# Fitting a nanobody to a UspA domain

The binder, a nanobody, covers a strand, its flanking loops and a neighboring helix on a UspA domain-containing protein from Actinomycetes.

Target sequence: MTVVVAVPDSAEGTLALQAAVAEAKLFDTDVVAVNFGRGHLDISAYEGVTVLTLSPTSDQVDGVLAVISEYNASRLVIGLKRRTPVGKALLGSISQQLLLQSPIPVLSVKVDEDEED

Starting binder sequence: EVQLVESGGGLVQPGGSLRLSCAASGFTYPIVYQSWVRQAPGKGLEWIGRIYDDGSTDYNPSLKSLVTISRDNSKNTLYLQMNSLRAEDTATYYCATVVDGGYPGYYKYYWGQGTTVTVSS

The two are predicted to dock like this:
């Protein structure tokens, strides 16, 4: 049983990884982090985490869904960006597609940008 | 430049057989494993199986009796043999390749553009 986490280059991606590790500990399972960012995702603080970095040309939604199937994952973790007072952004297009298409339960972690003050 | 190119799709009659290919090129790190995944129209992705660098394989239990995954290392080509095809096997078939990412615990994941198989009576 595996927890999969979708990790873009962003604060919500970092929080999603943290939540996935916490979720995995509750179920005593491993984590597979699907990284679509170009940056290095630091997993040195965690055990049982594997990073699969998608090619920049790969479809990100399909890549995440394929990993879910390949690892028979029990949970998908994603990060959601909270809206700023100026802009009311809903889910990003990747997050929307994952929520609609995931064959397994999705844990969404919200980033509160106002808390970073 | 890394490329994964699936081929061998097309129209096939029910009960028929088909072999798909995935030609891999441009990799600078060792391949750890390769996988076949398919997506039927209007359906989610379905993992078919994988082959590791040592030649061992894992299959989706629901497809295990119908498919065989193999690799020709001299051609750097992954194969999917499918037998006894049925209408529900109509899908776009993708290969995925996982290579070493240069650090422990880090891997690179590549996904092809797919080849379409249509099983029609």
């Amino acid at each position: 049983m595996t927890v999969v986490v979708a990790v873009p280059d962003s604060a919500e991606g970092t929080l999603a990884l943290q939540a996935a590790v916490a979720e995995a500990k509750l179920f005593d399972t491993d984590v597979v982090a699907v990284n679509f960012g170009r940056g290095h995702l630091d997993i040195s603080a965690y055990e049982g985490v594997t990073v699969l970095t998608l090619s920049p040309t790969s479809d990100q939604v399909d890549g995440v869904l394929a990993v879910i199937s390949e690892y028979n994952a029990s949970r998908l973790v994603i990060g959601l960006k909270r809206r700023t007072p100026v802009g009311k952004a809903l889910l990003g297009s990747i997050s929307q597609q994952l929520l609609l298409q995931s064959p397994i339960p999705v844990l969404s972690v919200k980033v509160d940008e106002d808390e970073e003050d | 430049e890394v490329q994964l190119v699936e081929s061998g799709g097309g129209l096939v009659q029910p009960g028929g057989s088909l072999r798909l290919s995935c030609a891999a090129s441009g990799f600078t790190y060792p391949i750890v494993y390769q996988s076949w995944v398919r997506q039927a129209p209007g359906k989610g992705l379905e993992w078919i199986g994988r082959i590791y660098d040592d030649g061992s394989t894992d299959y989706n239990p629901s497809l295990k009796s119908l498919v065989t995954i193999s690799r020709d290392n001299s051609k750097n080509t992954l194969y999917l043999q499918m037998n006894s095809l049925r209408a529900e096997d109509t899908a776009t078939y993708y290969c995925a390749t996982v290579v070493d990412g240069g650090y422990p615990g880090y891997y690179k994941y590549y996904w092809g553009q797919g080849t379409t198989v249509t099983v029609s009576s």

All structures and binding changes here are computed, not measured at the bench. Numbering runs sequentially along each chain, without an antibody scheme, and residues belong to the binder unless marked as the target's.

The binder's third complementarity-determining loop, CDR3, pairs with the strand: Gly105, Tyr107 and Tyr109 make backbone hydrogen bonds along target Val51, Thr53 and Ser55. Tyr106 reaches the target loop around His40. Over the helix, Tyr33, Ser35 and Arg50 hydrogen-bond to target Glu70, while framework residues Leu45, Trp47 and Trp111 pack alongside. Each mutant is compared with the working design, the best so far.

## 1. Asp58Asn and Tyr106Gln

The Asp58Asn, Tyr106Gln form is predicted to grip the target far less tightly. Tyr106 normally hydrogen-bonds to target His40 and the backbone of target Leu41 and Ile43, whereas Asp58, in CDR2, has no steady contact. The mutant cannot be placed reliably, so neither swap can be singled out.

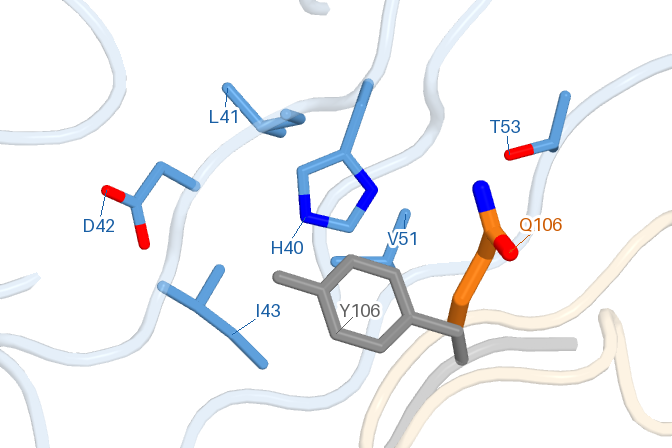
Tyr106Gln overlaid on the earlier pose near target His40, Leu41 and Ile43, with the old side chain gray, the new one orange and target residues blue. Dashes in these pictures mark polar contacts in a single prediction; the text counts only contacts that most of the models share.

## 2. Gly101Leu and Tyr103Ile

Gly101Leu and Tyr103Ile within CDR3 strongly disfavor predicted binding. Neither original residue touches the target steadily, and no dependable complex emerges, so contacts do not explain the loss. Glycine permits unusual backbone angles, which this loop may need.

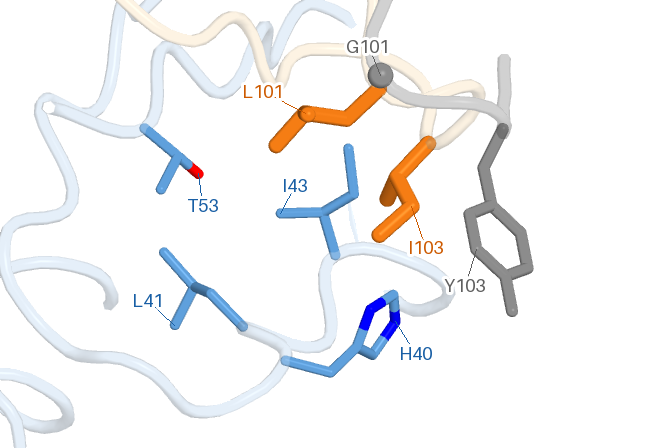
Gly101Leu and Tyr103Ile overlaid on the earlier pose near target His40 and Thr53.

## 3. Tyr106Gln and Lys108Met

With Tyr106Gln and Lys108Met, interaction with the target is expected to be favored. Gln106 gives up some of tyrosine's contacts but still rests against target His40 and Val51 and bonds to the backbone of target Leu41. Met108 packs against target Thr53, which lysine only grazes. An uncharged chain may suit threonine's methyl group, although the gain belongs to the pair. This mutant becomes the working design.

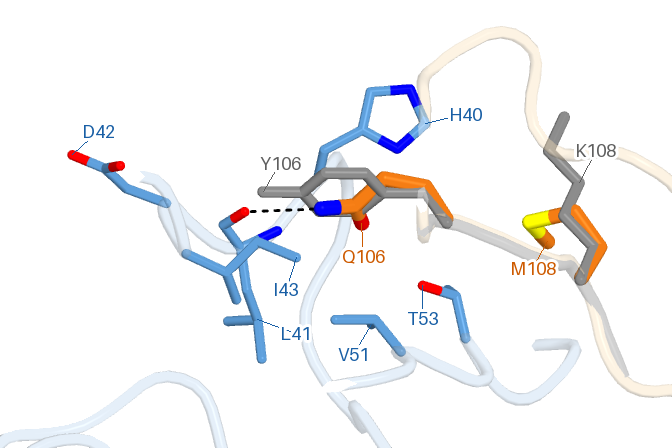
Tyr106Gln and Lys108Met beside target His40, Leu41, Val51 and Thr53.

## 4. Tyr107Ser and Tyr109Val

With Tyr107Ser and Tyr109Val, modelled binding weakens sharply. Both positions keep their backbone bonds, but Ser107 loses the packing against target Thr50 and Leu52. Val109 still meets target Leu52, yet no longer reaches target Leu54, Gly63, Val67 or Glu70. New contacts from Tyr33 and Arg50 to target Glu70 do not compensate, suggesting that strand pairing needs large side chains over it.

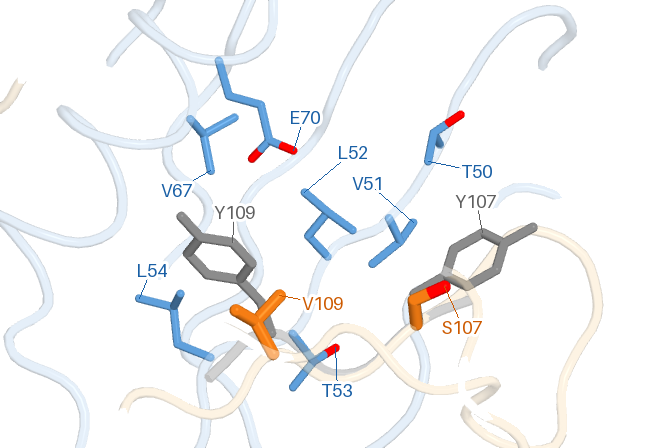
Tyr107Ser and Tyr109Val beside target Thr50, Leu52, Leu54 and Val67.

## 5. Gly101Leu and Gln106Tyr

For Gly101Leu with Gln106Tyr, the prediction is much weaker binding than the working design's. Gly101 only brushes target His40, and the mutant has no trustworthy placement. Because tyrosine at 106 fits the starting design, suspicion falls on leucine at 101, shared with mutant 2.

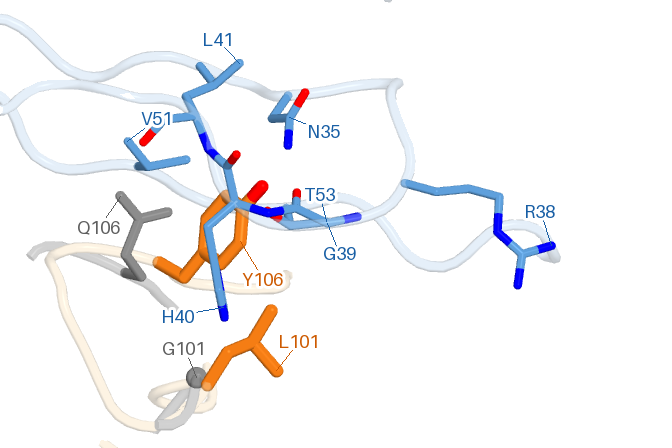
Gly101Leu and Gln106Tyr overlaid on the earlier pose near target His40 and Val51.

## 6. Gln106His and Met108Ser

The computed change in binding for Gln106His with Met108Ser is a decrease. His106 lies against target Ile43 and Val51 but loses target His40 and the bond to target Leu41. Short Ser108 scarcely reaches target Thr53. Either loss could account for the decline.

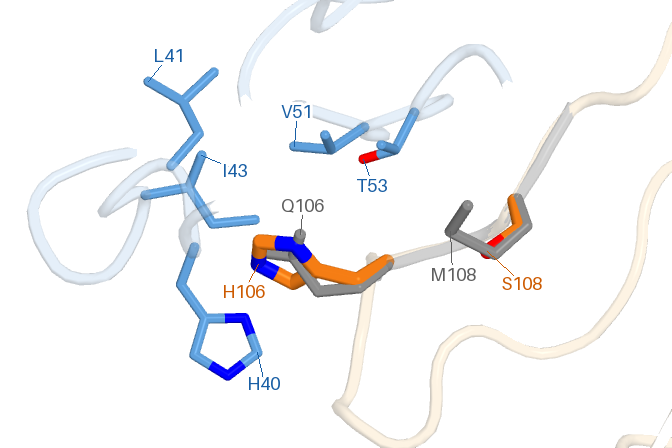
Gln106His and Met108Ser beside target His40, Ile43, Val51 and Thr53.

## 7. Gly101His and Gly105Val

The Gly101His, Gly105Val form is modelled as holding the target far less tightly. The binder sits differently, with His101 on target Ala22 and Val105 on target Gln18, Ala19 and Val109. The backbone bond from position 105 to target Val51 disappears, perhaps because one or both larger residues reshape CDR3.

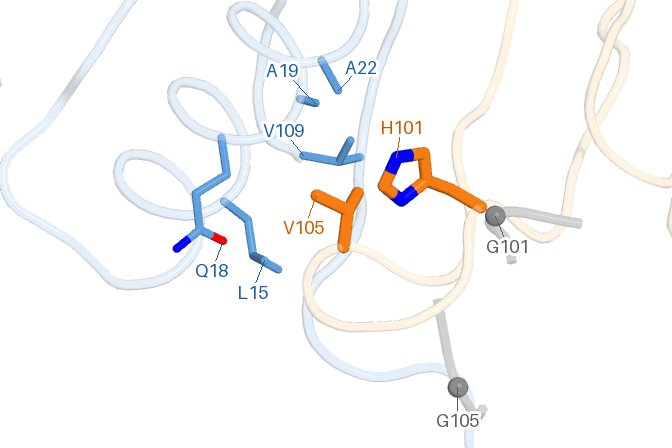
Gly101His and Gly105Val near target Gln18, Ala19 and Ala22, with the old binder overlaid on the mutant's pose.

## 8. Tyr109Asp and Tyr110Phe

Placing Tyr109Asp and Tyr110Phe in the binding loop heavily disfavors computed binding. Tyr109 ordinarily bridges the target's strand and helix, while Tyr110 leans on target Ser55. No reliable arrangement emerges, but a charged aspartate beside target Leu52, Leu54 and Val67 is plausibly costlier than losing a hydroxyl at 110.

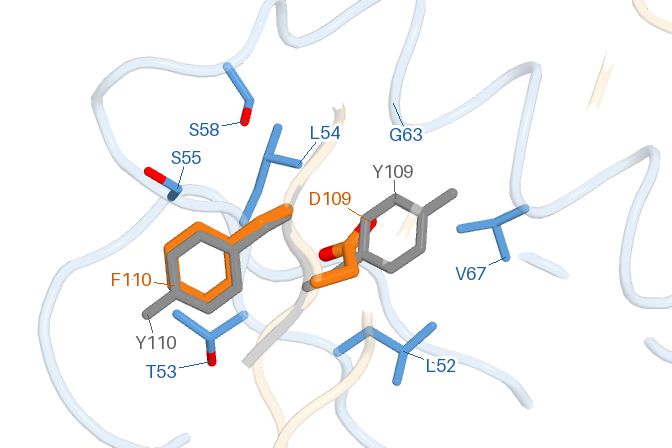
Tyr109Asp and Tyr110Phe overlaid on the earlier pose near target Leu52, Ser55 and Val67.

## 9. Ser35Glu and Arg50Leu

Under Ser35Glu and Arg50Leu, interaction is expected to be strongly disfavored. Ser35 sits at the edge of target Glu70, whose backbone accepts a hydrogen bond from Arg50. The mutant's placement is uncertain, but adding a negative charge and removing a positive one near a glutamate probably causes repulsion.

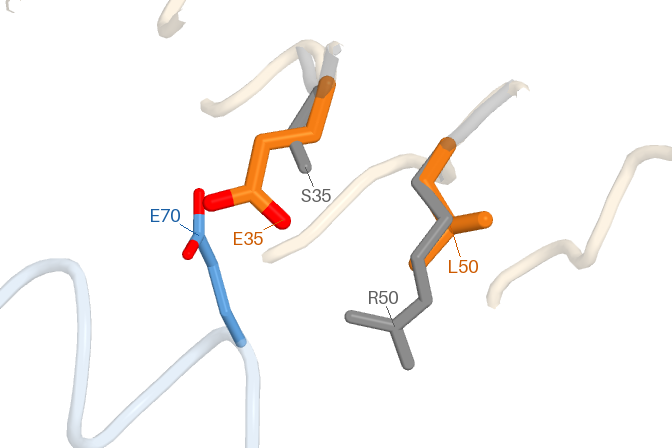
Ser35Glu and Arg50Leu overlaid on the earlier pose near target Glu70.

## 10. Gln106Leu and Tyr109Leu

With Gln106Leu and Tyr109Leu, predicted binding falls steeply. No convincing complex forms. Leucine's side chain cannot replace the hydrogen bonds from Gln106 to target Leu41 or from Tyr109 to target Glu70, so hydrophobicity alone may be insufficient at one or both sites.

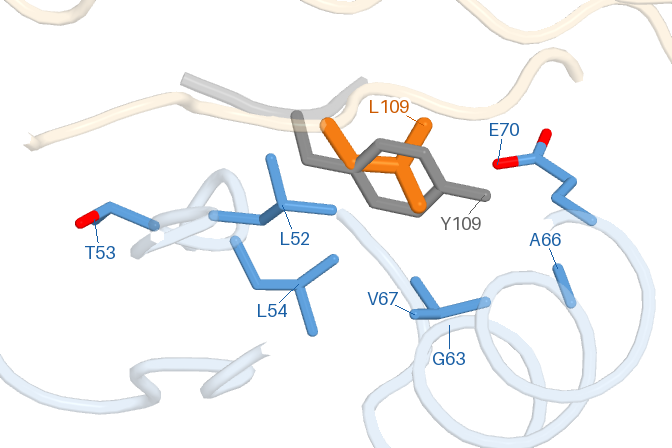
Tyr109Leu overlaid on the earlier pose near target Leu52, Val67 and Glu70.

## 11. Tyr107Ser and Tyr110Leu

For Tyr107Ser with Tyr110Leu, binding is predicted to weaken relative to the working design. Ser107 again keeps its backbone bonds without covering target Thr50 and Leu52. Leu110 hardly meets target Ser55, and Met108 and Val37 lose their packing against target Thr53 and Glu70, respectively. The drop is smaller than in mutant 4, hinting that Tyr109 matters more than Tyr110.

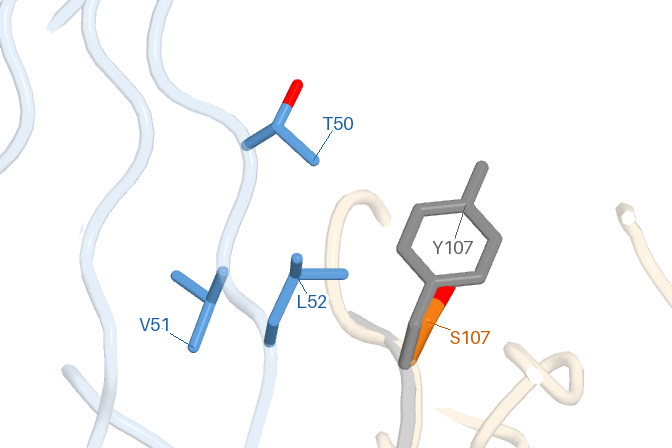
Tyr107Ser beside target Thr50, Val51 and Leu52.

## 12. Tyr103Asn and Gln106Phe

The modelled effect of Tyr103Asn with Gln106Phe is a large decrease in binding. In the working design, both original residues lie against target His40. Removing one's ring and the other's hydrogen-bonding amide may loosen the hold on that loop, though the new contacts are too uncertain to read.

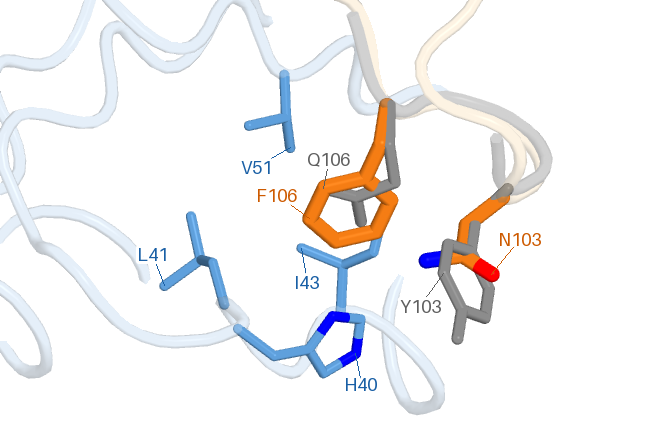
Tyr103Asn and Gln106Phe beside target His40, Leu41 and Val51.

## 13. Tyr103Phe and Tyr109Pro

The Tyr103Phe, Tyr109Pro form is expected to grip much more loosely. The binder shifts, and Met108 leaves target Thr53. Phe103 still meets target His40, but Pro109 retains only target Leu52, losing its backbone bonds to target Thr53 and Ser55. Proline lacks the amide hydrogen used in strand pairing, making it the likelier cause.

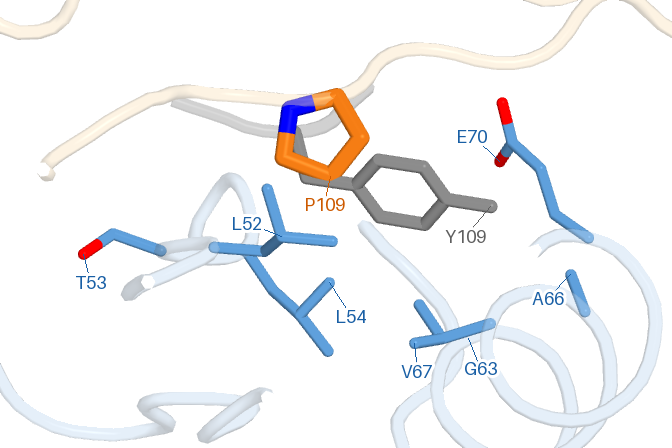
Tyr109Pro beside target Leu52, Thr53, Leu54 and Val67.

## 14. Ser35Asn and Arg50Gly

Ser35Asn and Arg50Gly, facing the target helix, greatly disfavor predicted binding. The binder finds no dependable position. Unlike mutant 9, this one adds no acid, so losing arginine near target Glu70, or crowding position 35, may be damaging in itself.

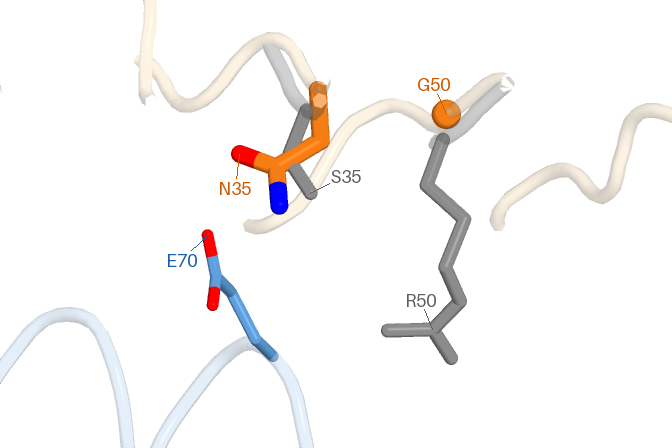
Ser35Asn and Arg50Gly overlaid on the earlier pose near target Glu70.

## 15. Ser35Glu and Val98Ile

In the Ser35Glu, Val98Ile mutant, interaction is computed to be heavily disfavored. Ser35 and Val98 only skim target Glu70 and Leu52, respectively, and their replacements cannot be located confidently. Arg50 remains this time, which strengthens the suspicion that Glu35 repels target Glu70, without clearing Ile98.

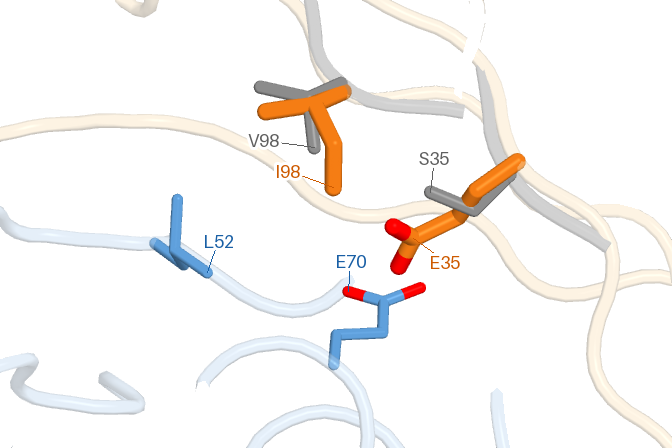
Ser35Glu and Val98Ile overlaid on the earlier pose near target Leu52 and Glu70.

## 16. Tyr107Trp and Tyr110Arg

With Tyr107Trp and Tyr110Arg, predicted binding holds about steady. Trp107 preserves both backbone pairing and packing against target Thr50 and Leu52, suggesting that another aromatic ring serves here. Arg110 stays against target Ser55 and adds a bond to the backbone of target Thr53. That may be offset by Met108 losing its packing and Tyr109 its backbone bond to target Ser55. Neither swap is kept.

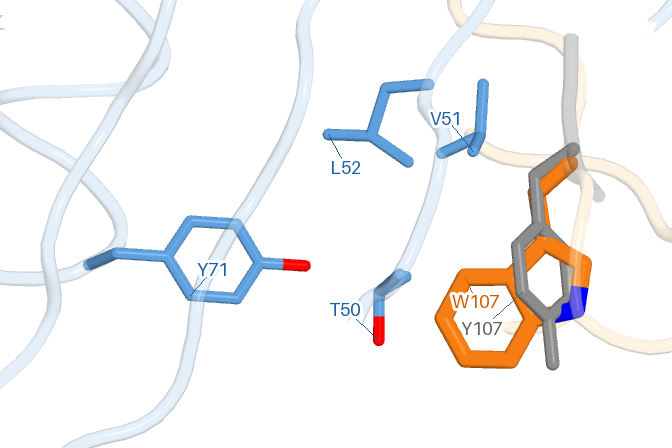
Tyr107Trp beside target Thr50, Leu52 and Tyr71.

## 17. Tyr33Ile and Gln106Thr

For Tyr33Ile with Gln106Thr, computed binding is far below the working design's. Isoleucine cannot reproduce Tyr33's hydrogen bond to target Tyr71, and threonine may be too short to reach target Leu41. Without a reliable complex, both explanations remain tentative.

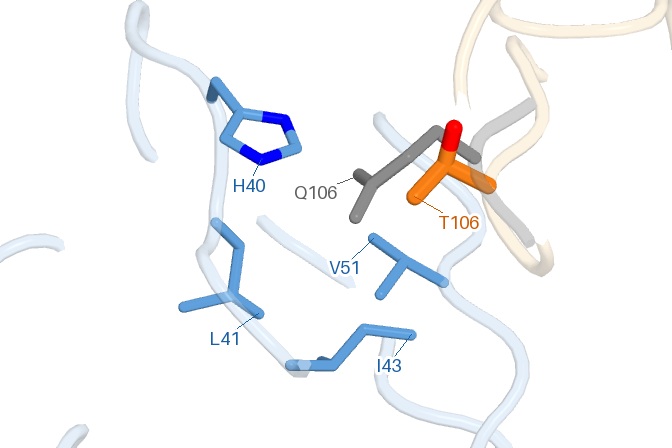
Gln106Thr beside target His40, Leu41 and Val51.

## 18. Val98Leu and Gly105Arg

The predicted change in binding for Val98Leu with Gly105Arg is an increase. Leu98 settles against target Leu52, which valine hardly reaches. Arg105 keeps the backbone bond to target Val51, lies along target Ile43 and hydrogen-bonds to the backbone of target Tyr46 and Val49. Its long chain and hydrogen-donating tip appear suited to these backbone oxygens.

At target Glu70, Tyr33 gains packing and Arg50 a salt bridge, while Val37 and Tyr109 lose packing. Neither swap can be credited alone, and both enter the working design.

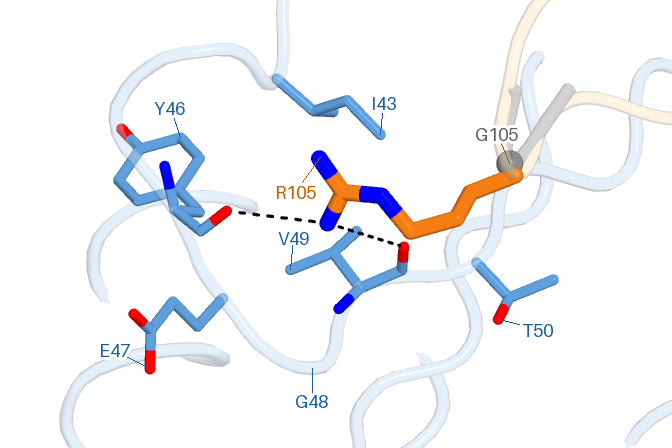
Gly105Arg beside target Ile43, Tyr46 and Val49.

## 19. Tyr33Ile and Gln106Met

The Tyr33Ile, Gln106Met form is predicted to hold the target far less tightly. Tyr33 in the working design bonds to target Glu70 and Tyr71, and Gln106 to target Leu41. Neither replacement offers an equivalent polar group, and no credible complex emerges. Tyr33Ile is again suspect, but both mutants carrying it also change position 106.

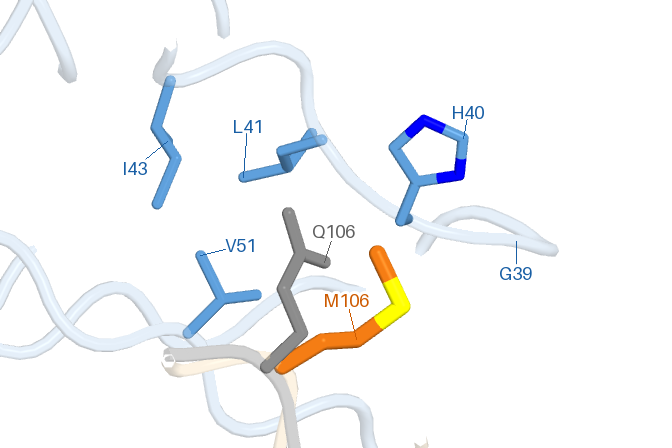
Gln106Met overlaid on the earlier pose near target His40, Leu41 and Val51.

## The resulting design

The best design is mutant 18, carrying Val98Leu, Gly105Arg, Tyr106Gln and Lys108Met. Its predicted binding is far better than the starting design's, with moderate confidence in the modelled interface.

Final binder sequence: EVQLVESGGGLVQPGGSLRLSCAASGFTYPIVYQSWVRQAPGKGLEWIGRIYDDGSTDYNPSLKSLVTISRDNSKNTLYLQMNSLRAEDTATYYCATLVDGGYPRQYMYYWGQGTTVTVSS

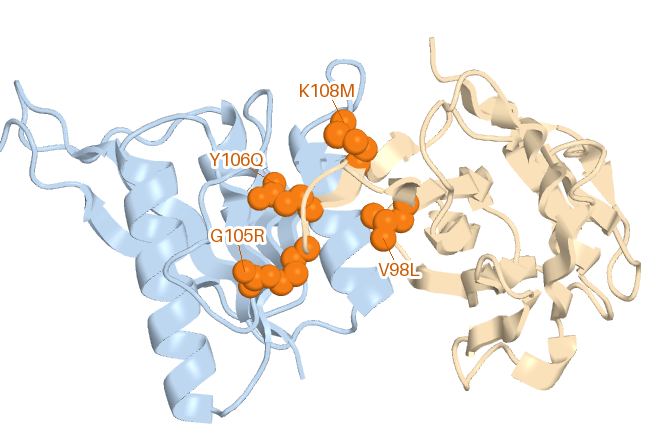
The whole final complex, with the target pale blue, the binder pale orange and side chains that differ from the start as orange spheres.

## What this target wants

The predictions favor a CDR3 that pairs its backbone with target Val51 and Thr53 and covers the adjacent surface with large side chains: tyrosine or tryptophan at 107, and tyrosine at 109, spanning strand and helix. Position 110 appears more accommodating. They also favor leucine at 98 against target Leu52, methionine at 108 against target Thr53, and arginine at 105 and glutamine at 106 for bonding to target backbone, although these gains come in pairs.

Around target Glu70, the preferred arrangement is hydrogen-bonding Tyr33, small Ser35 and positive Arg50, with framework residues covering the helix. The predictions argue against acids at 35 or 109, proline or smaller aliphatic residues at 109, serine at 107 and bulky replacements for Gly101.